Minibinder design against a Micrococcales plasmid stabilization protein

The site on this plasmid stabilization protein from Micrococcales poses a problem of mixed chemistry. Leucines, histidines and a tryptophan lie among acidic and basic side chains, so a binder has to cover nonpolar surface while accommodating charges of both signs. Nothing here is measured: the structures and all effects on binding are computed predictions.

Target sequence: MPRPLRTTEYTILLANRAAEQGWRDVVATQRNAVAAAWDRLTTDPLTEDLACHALRGELGVVTHSGRQWVRRQFELKRGARIWSTVDEETRTVHVLAVHTHHLNATK

Starting minibinder, 93 residues: MSFEERIRELKRRLRALAEFAEREGLEERGEAEGNAAPYASLTYLLEVFEGKGSASLSKYISPRMSPAEREAVLDEIAERVENIAEELEELAR

Co-folded model of the target and the binder:
């Protein structure tokens, strides 16, 4: 159970069962990186840097719950990536997918 | 290799990966297979190195950084580029 959030912080919601499973998988394999991602997404999800940024092109727009959103990526270790949208009105980060690295043997 | 040469090498590498992805139709294949994340990472880094839009190399490397700090930024980018290359090659199979 995560710590209580400050009123200025965003809530993280896992939008579907695939995202829930992917989140569990990355917590099991790279807990510290996920903790850093959680801290970043709850406090400052919209600032752009190498790890956390909006996707470009057609991938940068996604429909979720009948609305269009900017799709963002947070890059974890070993090629794992979190795809999300940020609802500023409800202060919620909707995690739509957690892509786990599966292309090479685990290092 | 000099810092400037490292930047040119990474830019050349990214352009080669973009050409590979176009030749293999990897944007469309990734969308069809639900695995567009490697392509998404490629397009972001291309924007960083081409200096278009809101992402540019100057956002991550400044003249006030020590030589060691600048090299560390390029080390991180280089690692991401090679991970992307591996992911794109797998997507192409």
């Amino acid at each position: 159970m995560p710590r209580p959030l400050r009123t200025t912080e965003y809530t993280i919601l896992l939008a579907n069962r695939a995202a829930e499973q992917g989140w569990r998988d990355v917590v099991a394999t790279q807990r510290n990186a996920v903790a850093a991602a959680w801290d970043r997404l709850t406090t400052d999800p919209l600032t752009e840097d190498l790890a956390c940024h909006a996707l470009r092109g057609e991938l940068g727009v996604v429909t979720h719950s009948g609305r269009q959103w900017v799709r963002r990526q947070f890059e974890l270790k070993r090629g794992a990536r979190i795809w999300s949208t940020v609802d500023e009105e409800t202060r919620t980060v909707h995690v739509l997918a957690v892509h786990t690295h599966h292309l090479n043997a685990t290092k | 290799m000099s810092f400037e040469e490292r930047i040119r090498e990474l830019k050349r590498r990214l352009r080669a990966l973009a050409e590979f992805a176009e030749r293999e139709g990897l944007e469309e294949r990734g969308e069809a297979e639900g695995n567009a994340a490697p392509y998404a990472s490629l397009t972001y880094l291309l924007e960083v190195f081409e200096g278009k839009g809101s992402a540019s190399l100057s956002k991550y490397i400044s003249p006030r950084m020590s030589p060691a700090e600048r090299e560390a930024v390029l080390d991180e980018i280089a690692e991401r580029v090679e991970n992307i290359a591996e992911e794109l090659e797998e997507l192409a199979r």

In the starting design, helix 3 lays Ala36, Ala37 and Ala40 against a target surface that includes Leu55, Leu59 and Trp83, with further contacts from binder Ser41, Tyr44 and Glu47. Helix 4 contributes Ile77, Arg80, Glu87 and Glu90, a binder loop supplies Tyr60, and helix 2 passes near target Glu58. Each round applies one or more substitutions to the incumbent, the best design so far.

Round 1. Binder Tyr44 to Phe, in helix 3, has a positive predicted effect, and the variant becomes the incumbent. The tyrosine rests against target Glu48, His53 and Arg56, whereas the phenylalanine keeps His53 and Arg56 and trades Glu48 for Leu50. A ring without a hydroxyl plausibly suits that nonpolar neighbour better. Elsewhere, binder Ser41 gains a hydrogen bond to target Glu75, while binder Ala37 and Glu90 lose touch with target Arg81 and Leu103, respectively.

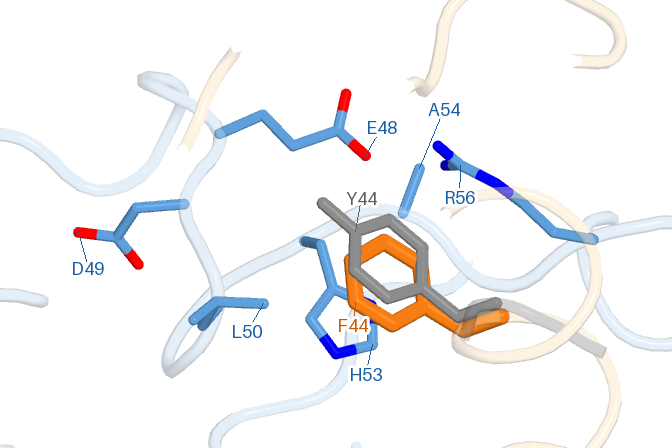
Tyr44 to Phe, with the old side chain in gray, the new one in orange, and target residues including Glu48, Leu50, His53 and Arg56 in blue. The close-ups each come from a single predicted structure, whose polar contacts are dashed; only those that persist from model to model count as bonds in the text.

Round 2. With Glu47 to Gln in helix 3, the design is expected to be a much weaker binder. The glutamate lies along target Arg56 and forms a salt bridge with it, while the variant cannot be placed reliably on the target. Glutamine has nearly the same size but no charge, which suggests that the charge pairing is important.

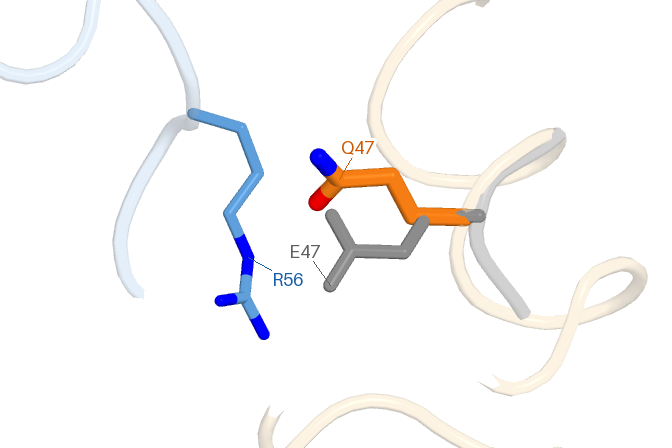
Glu47 to Gln beside target Arg56.

Round 3. For binder Phe44 to His, the predicted effect is strongly negative. The phenylalanine sits against target Leu50, His53 and Arg56, but no dependable complex emerges with histidine. Although also aromatic, histidine is smaller and more polar, and probably covers this patch poorly.

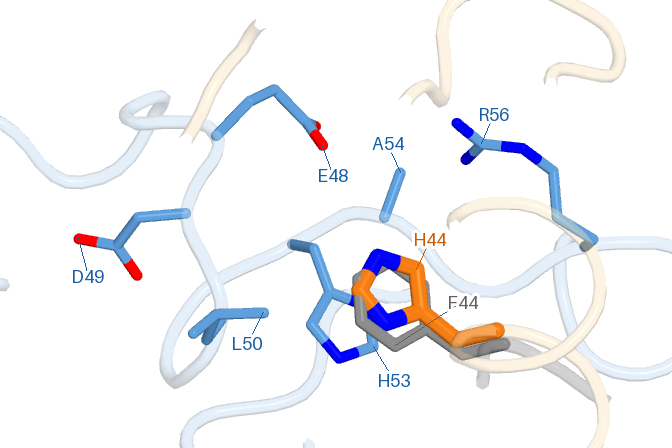
Phe44 to His among target Leu50, His53 and Arg56.

Round 4. Lys59 to Glu, in a binder loop, is expected to give a weaker binder and is not kept. The lysine only grazes target Glu48, and the glutamate has no lasting contact, although binder Ala37 regains target Arg81. Reversing the charge may turn a mild attraction to this acidic part of the target into repulsion, since charges act even without close contact.

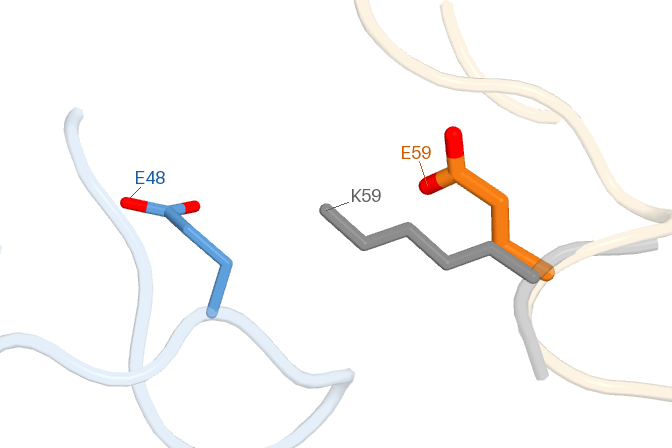
Lys59 to Glu near target Glu48.

Round 5. Binder Phe44 to Trp comes with Glu90 to Lys in helix 4, and the predicted effect is sharply negative. In the incumbent, Phe44 touches target Leu50, His53 and Arg56, while Glu90 has no stable partner. How the variant would sit is uncertain. Tryptophan may be too bulky here, but its effect cannot be separated from that of the charge reversal.

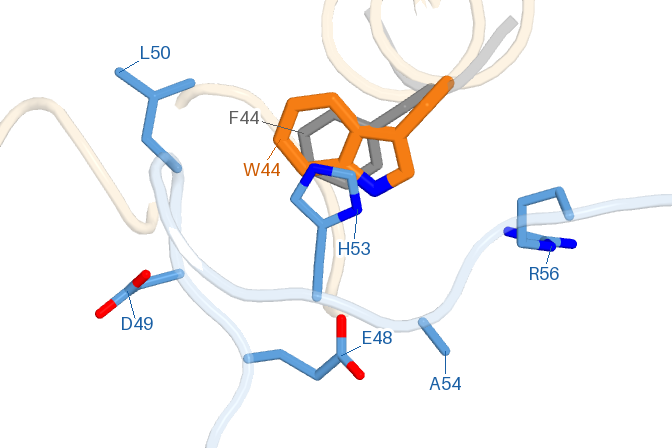
Phe44 to Trp with target Leu50, His53 and Arg56.

Round 6. A weaker binder is expected from Arg80 to Asn in helix 4, so the incumbent stands. The arginine donates a hydrogen bond to the backbone of target Leu50 and leans on target Glu75. Asparagine makes no persistent contact with the target, presumably because it is too short to span the gap.

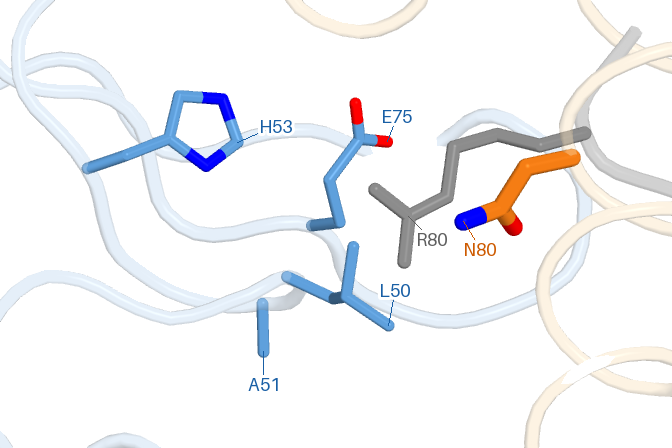
Arg80 to Asn opposite target Leu50 and Glu75.

Round 7. Together, binder Phe44 to Ile and the loop substitution Tyr60 to Phe have a large negative predicted effect. Both original rings touch target Leu50, and Tyr60 also meets target Asp49. The variant has no trustworthy bound arrangement. A branched side chain may be a poor stand-in for the flat ring at position 44, though the loss of the Tyr60 hydroxyl could also contribute.

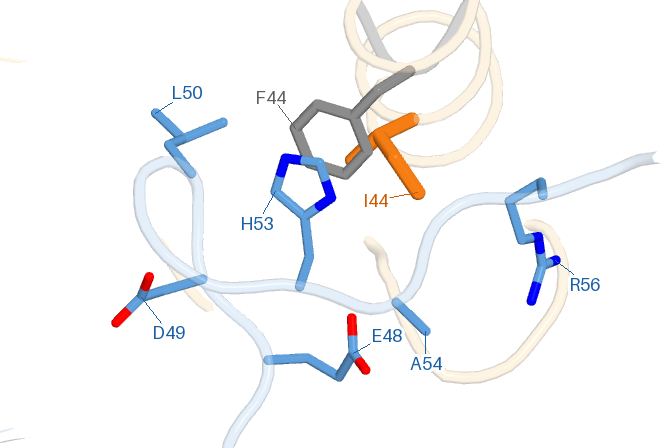
Phe44 to Ile next to target Leu50, His53 and Arg56.

Round 8. The predicted effect of binder Arg80 to Lys is negative. Lysine forms a salt bridge with target Glu75 but lacks the arginine's hydrogen bond to the target Leu50 backbone. Binder Ser41 also loses its hydrogen bond to Glu75, while binder Ala37 picks up target Arg81. Positive charge alone seems insufficient, perhaps because arginine's longer, forked side chain can engage backbone and acid together.

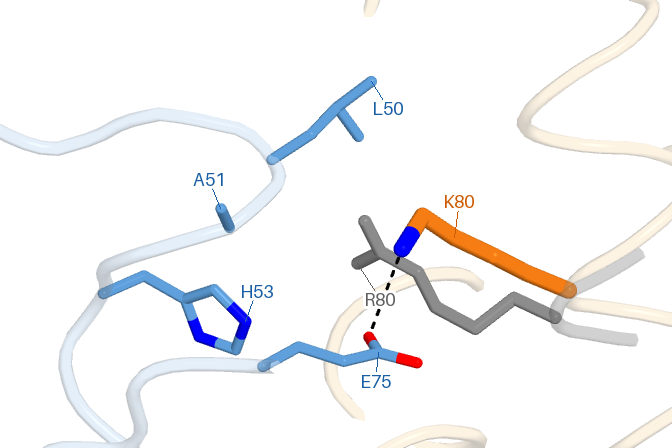
Arg80 to Lys with target Leu50 and Glu75.

Round 9. Combining Phe44 to Thr with Ala55 to Tyr, in a binder loop, is expected to make a far weaker binder. Ala55 has no regular contact in the incumbent, and the variant's position is too uncertain to assign new ones. Threonine is probably too small to replace the ring against target Leu50, His53 and Arg56, but the added tyrosine may share the blame.

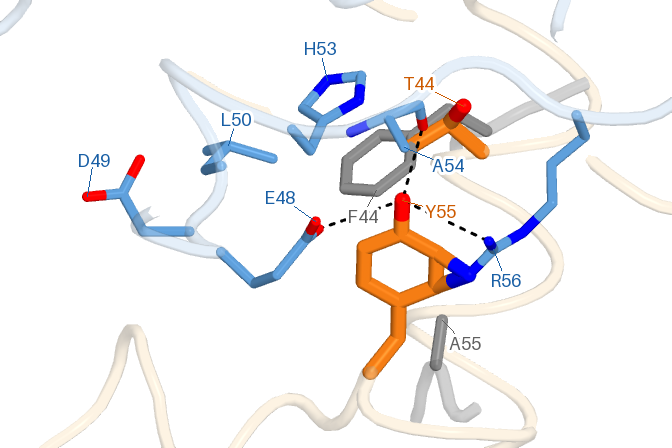
Phe44 to Thr and Ala55 to Tyr, with target Leu50, His53 and Arg56.

Round 10. Glu27 to Arg, in helix 2, is expected to make a stronger binder, and it joins Phe44 in the incumbent. The glutamate holds a negative charge close to target Glu58, whereas the arginine forms a salt bridge with it. Turning repulsion into attraction is the likely benefit. Binder Glu31 also ceases to crowd the charge of Glu58, and binder Glu90 again touches target Leu103.

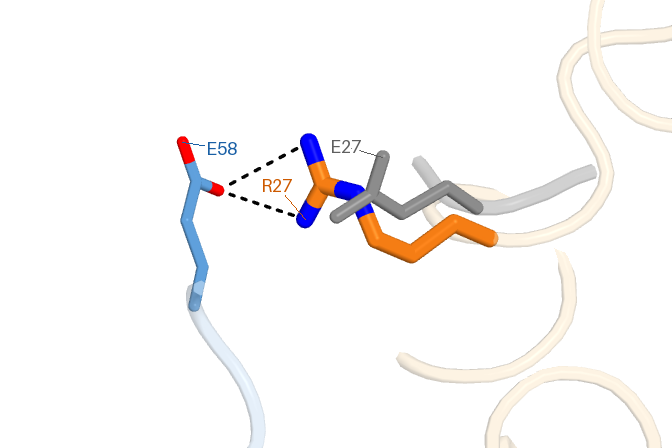
Glu27 to Arg beside target Glu58.

Round 11. Binder Arg80 to Ile has a strongly negative predicted effect. Isoleucine still touches target Glu75, but offers neither the salt bridge that arginine makes with it in this incumbent nor the hydrogen bond to the target Leu50 backbone. A nonpolar group probably leaves these polar atoms poorly satisfied. Meanwhile, binder Asn83 comes against target Arg78, and binder Glu31 loses contact with target Leu59.

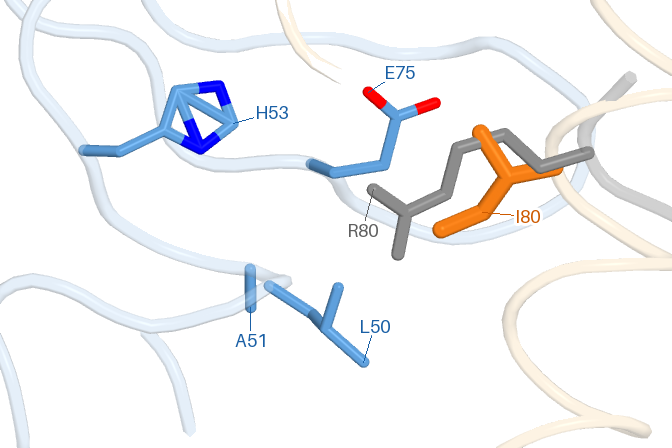
Arg80 to Ile facing target Leu50 and Glu75.

Round 12. A design carrying both Ala37 to Glu and Phe44 to Ser, in helix 3, is expected to be a much weaker binder. Ala37 normally fits against target Trp83 and His99, and Phe44 against target Leu50, His53 and Arg56. The variant yields no reliable complex. Forcing a charge into the alanine's place, removing the ring, or both could be responsible.

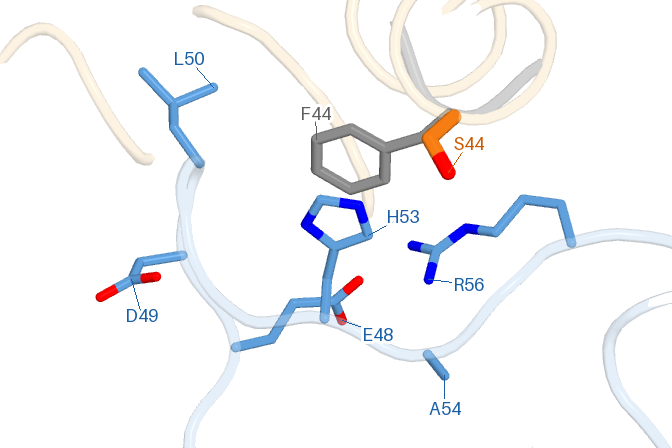
Phe44 to Ser, overlaid on the earlier design's pose, with target Leu50, His53 and Arg56.

Round 13. For binder Glu87 to Tyr, in helix 4, the predicted effect is heavily negative. The glutamate forms a salt bridge with target Arg81 and touches target His101, while the tyrosine variant finds no convincing placement. The lost charge pair is a likely cause, and the bulk of the ring may add to it.

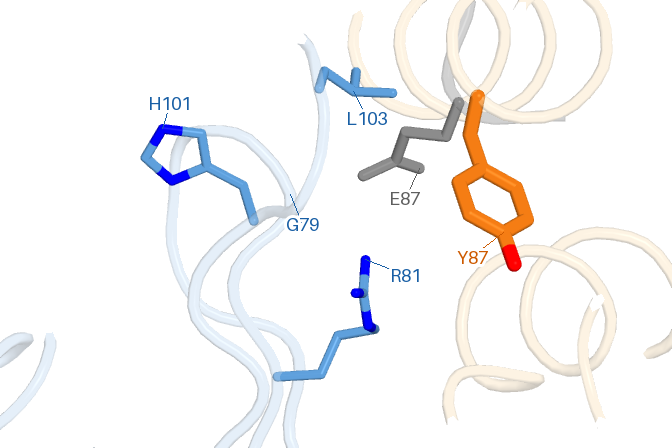
Glu87 to Tyr near target Arg81, His101 and Leu103.

Round 14. Binder Thr43 to Ile, in helix 3, leaves predicted binding essentially unchanged and is not carried forward. Threonine just brushes target Arg56, and isoleucine rests against it more fully. The contacts do not explain why this closer fit brings no gain.

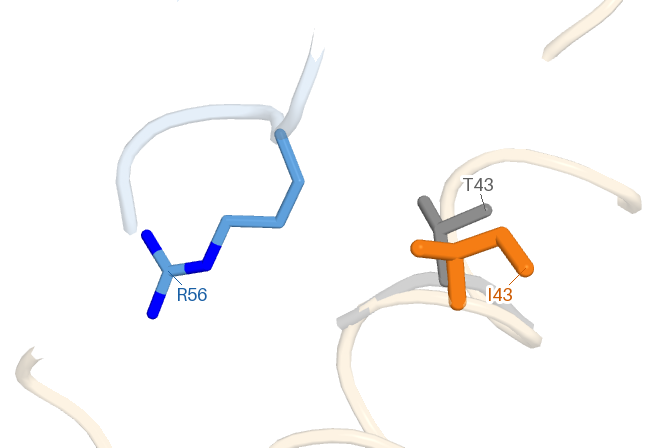
Thr43 to Ile alongside target Arg56.

Round 15. Binder Ile7 to Val in helix 1 and Glu31 to Ile in helix 2 have a positive predicted effect together, and both enter the incumbent. Position 7 makes no sustained target contact with either side chain. Glu31 touches target Leu59, whereas Ile31 lies against both Leu59 and target Glu58, and binder Glu90 loses target Leu103. A nonpolar side chain plausibly suits a spot between a leucine and an acid better than another acid does, but neither substitution is tested alone.

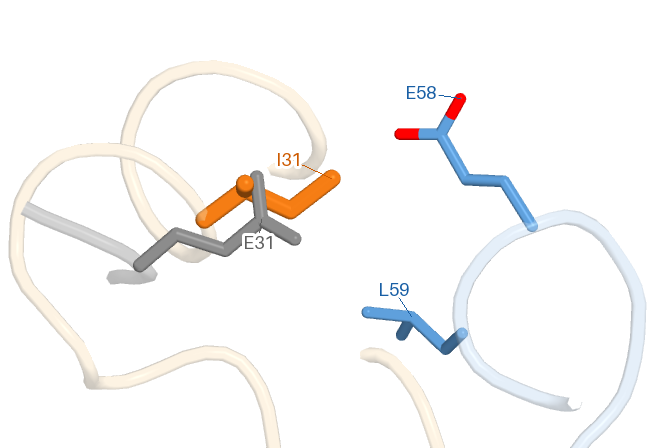
Glu31 to Ile with target Glu58 and Leu59.

Round 16. With Glu47 to Asp, the design is expected to be a weaker binder, and the glutamate stays. Aspartate preserves the salt bridge to target Arg56 but no longer lies along that residue. Glutamate's extra methylene appears to provide useful packing in addition to the charge pair.

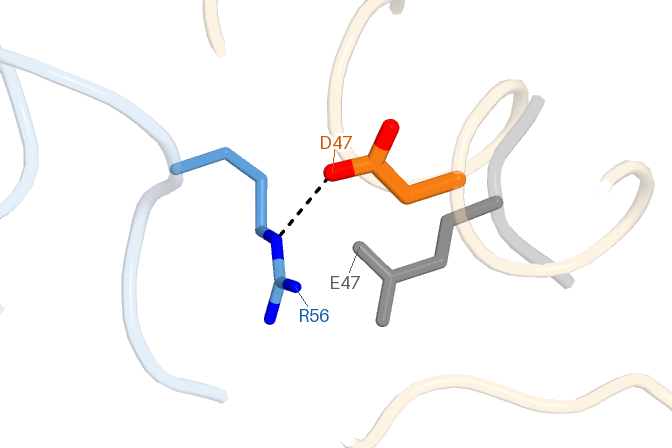
Glu47 to Asp next to target Arg56.

Round 17. The predicted effect of Ser56 to Leu, in a binder loop, is about neutral, and the incumbent remains. Neither side chain keeps up any contact with the target, so the added nonpolar surface probably has nothing to engage.

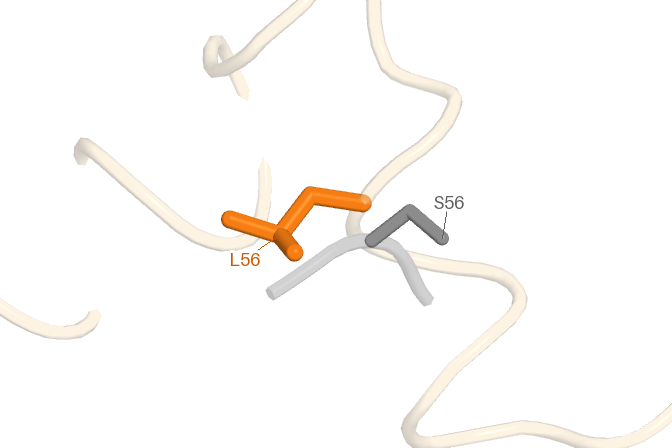
Ser56 to Leu, with no target residue near enough to be drawn.

The best design overall is the incumbent from round 15, which carries Ile7 to Val, Glu27 to Arg, Glu31 to Ile and Tyr44 to Phe. It is expected to be a much stronger binder than the starting design, and its interface is predicted with confidence.

Final sequence: MSFEERVRELKRRLRALAEFAEREGLRERGIAEGNAAPYASLTFLLEVFEGKGSASLSKYISPRMSPAEREAVLDEIAERVENIAEELEELAR

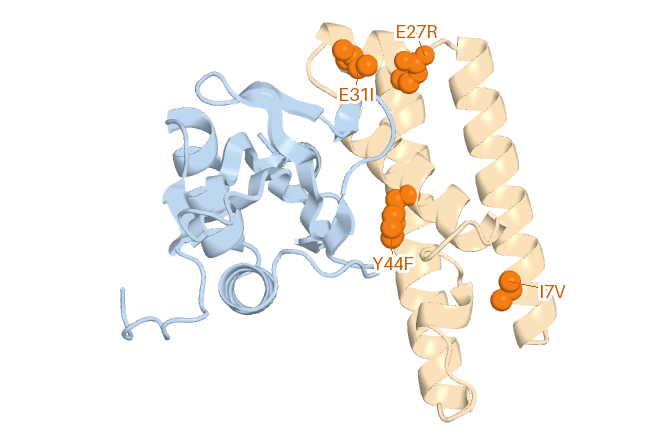
The whole final complex, with the target in pale blue, the binder in pale orange and the side chains that differ from the start as orange spheres.

For this target, the predictions favor a compact, largely nonpolar binder face with well-matched charges around it. Phenylalanine is the best side chain tried at binder position 44, against target Leu50, His53 and Arg56. Binder Ala36, Ala37 and Ala40 cover target Leu55, Leu59, Trp83 and His99, binder Tyr60 and Ile77 meet target Leu50, and binder Ser41 hydrogen-bonds to target Gln73, Glu75 and Arg81, though none of these is varied alone. Binder Ile31 beside target Leu59 is favored as part of a double substitution.

Among the binder's charges, the predictions favor Arg27 opposite target Glu58, Glu47 opposite target Arg56, Glu87 opposite target Arg81, and Arg80 reaching both target Glu75 and the Leu50 backbone. Length and shape appear to matter along with sign, since Asp47 and Lys80 keep salt bridges and still fall short. The predictions argue against placing acids near target Glu48 or Glu58, removing the charge at binder positions 47, 80 or 87, and putting histidine at position 44. Tryptophan, isoleucine, threonine and serine are also suspect there, although each is tried only alongside another substitution.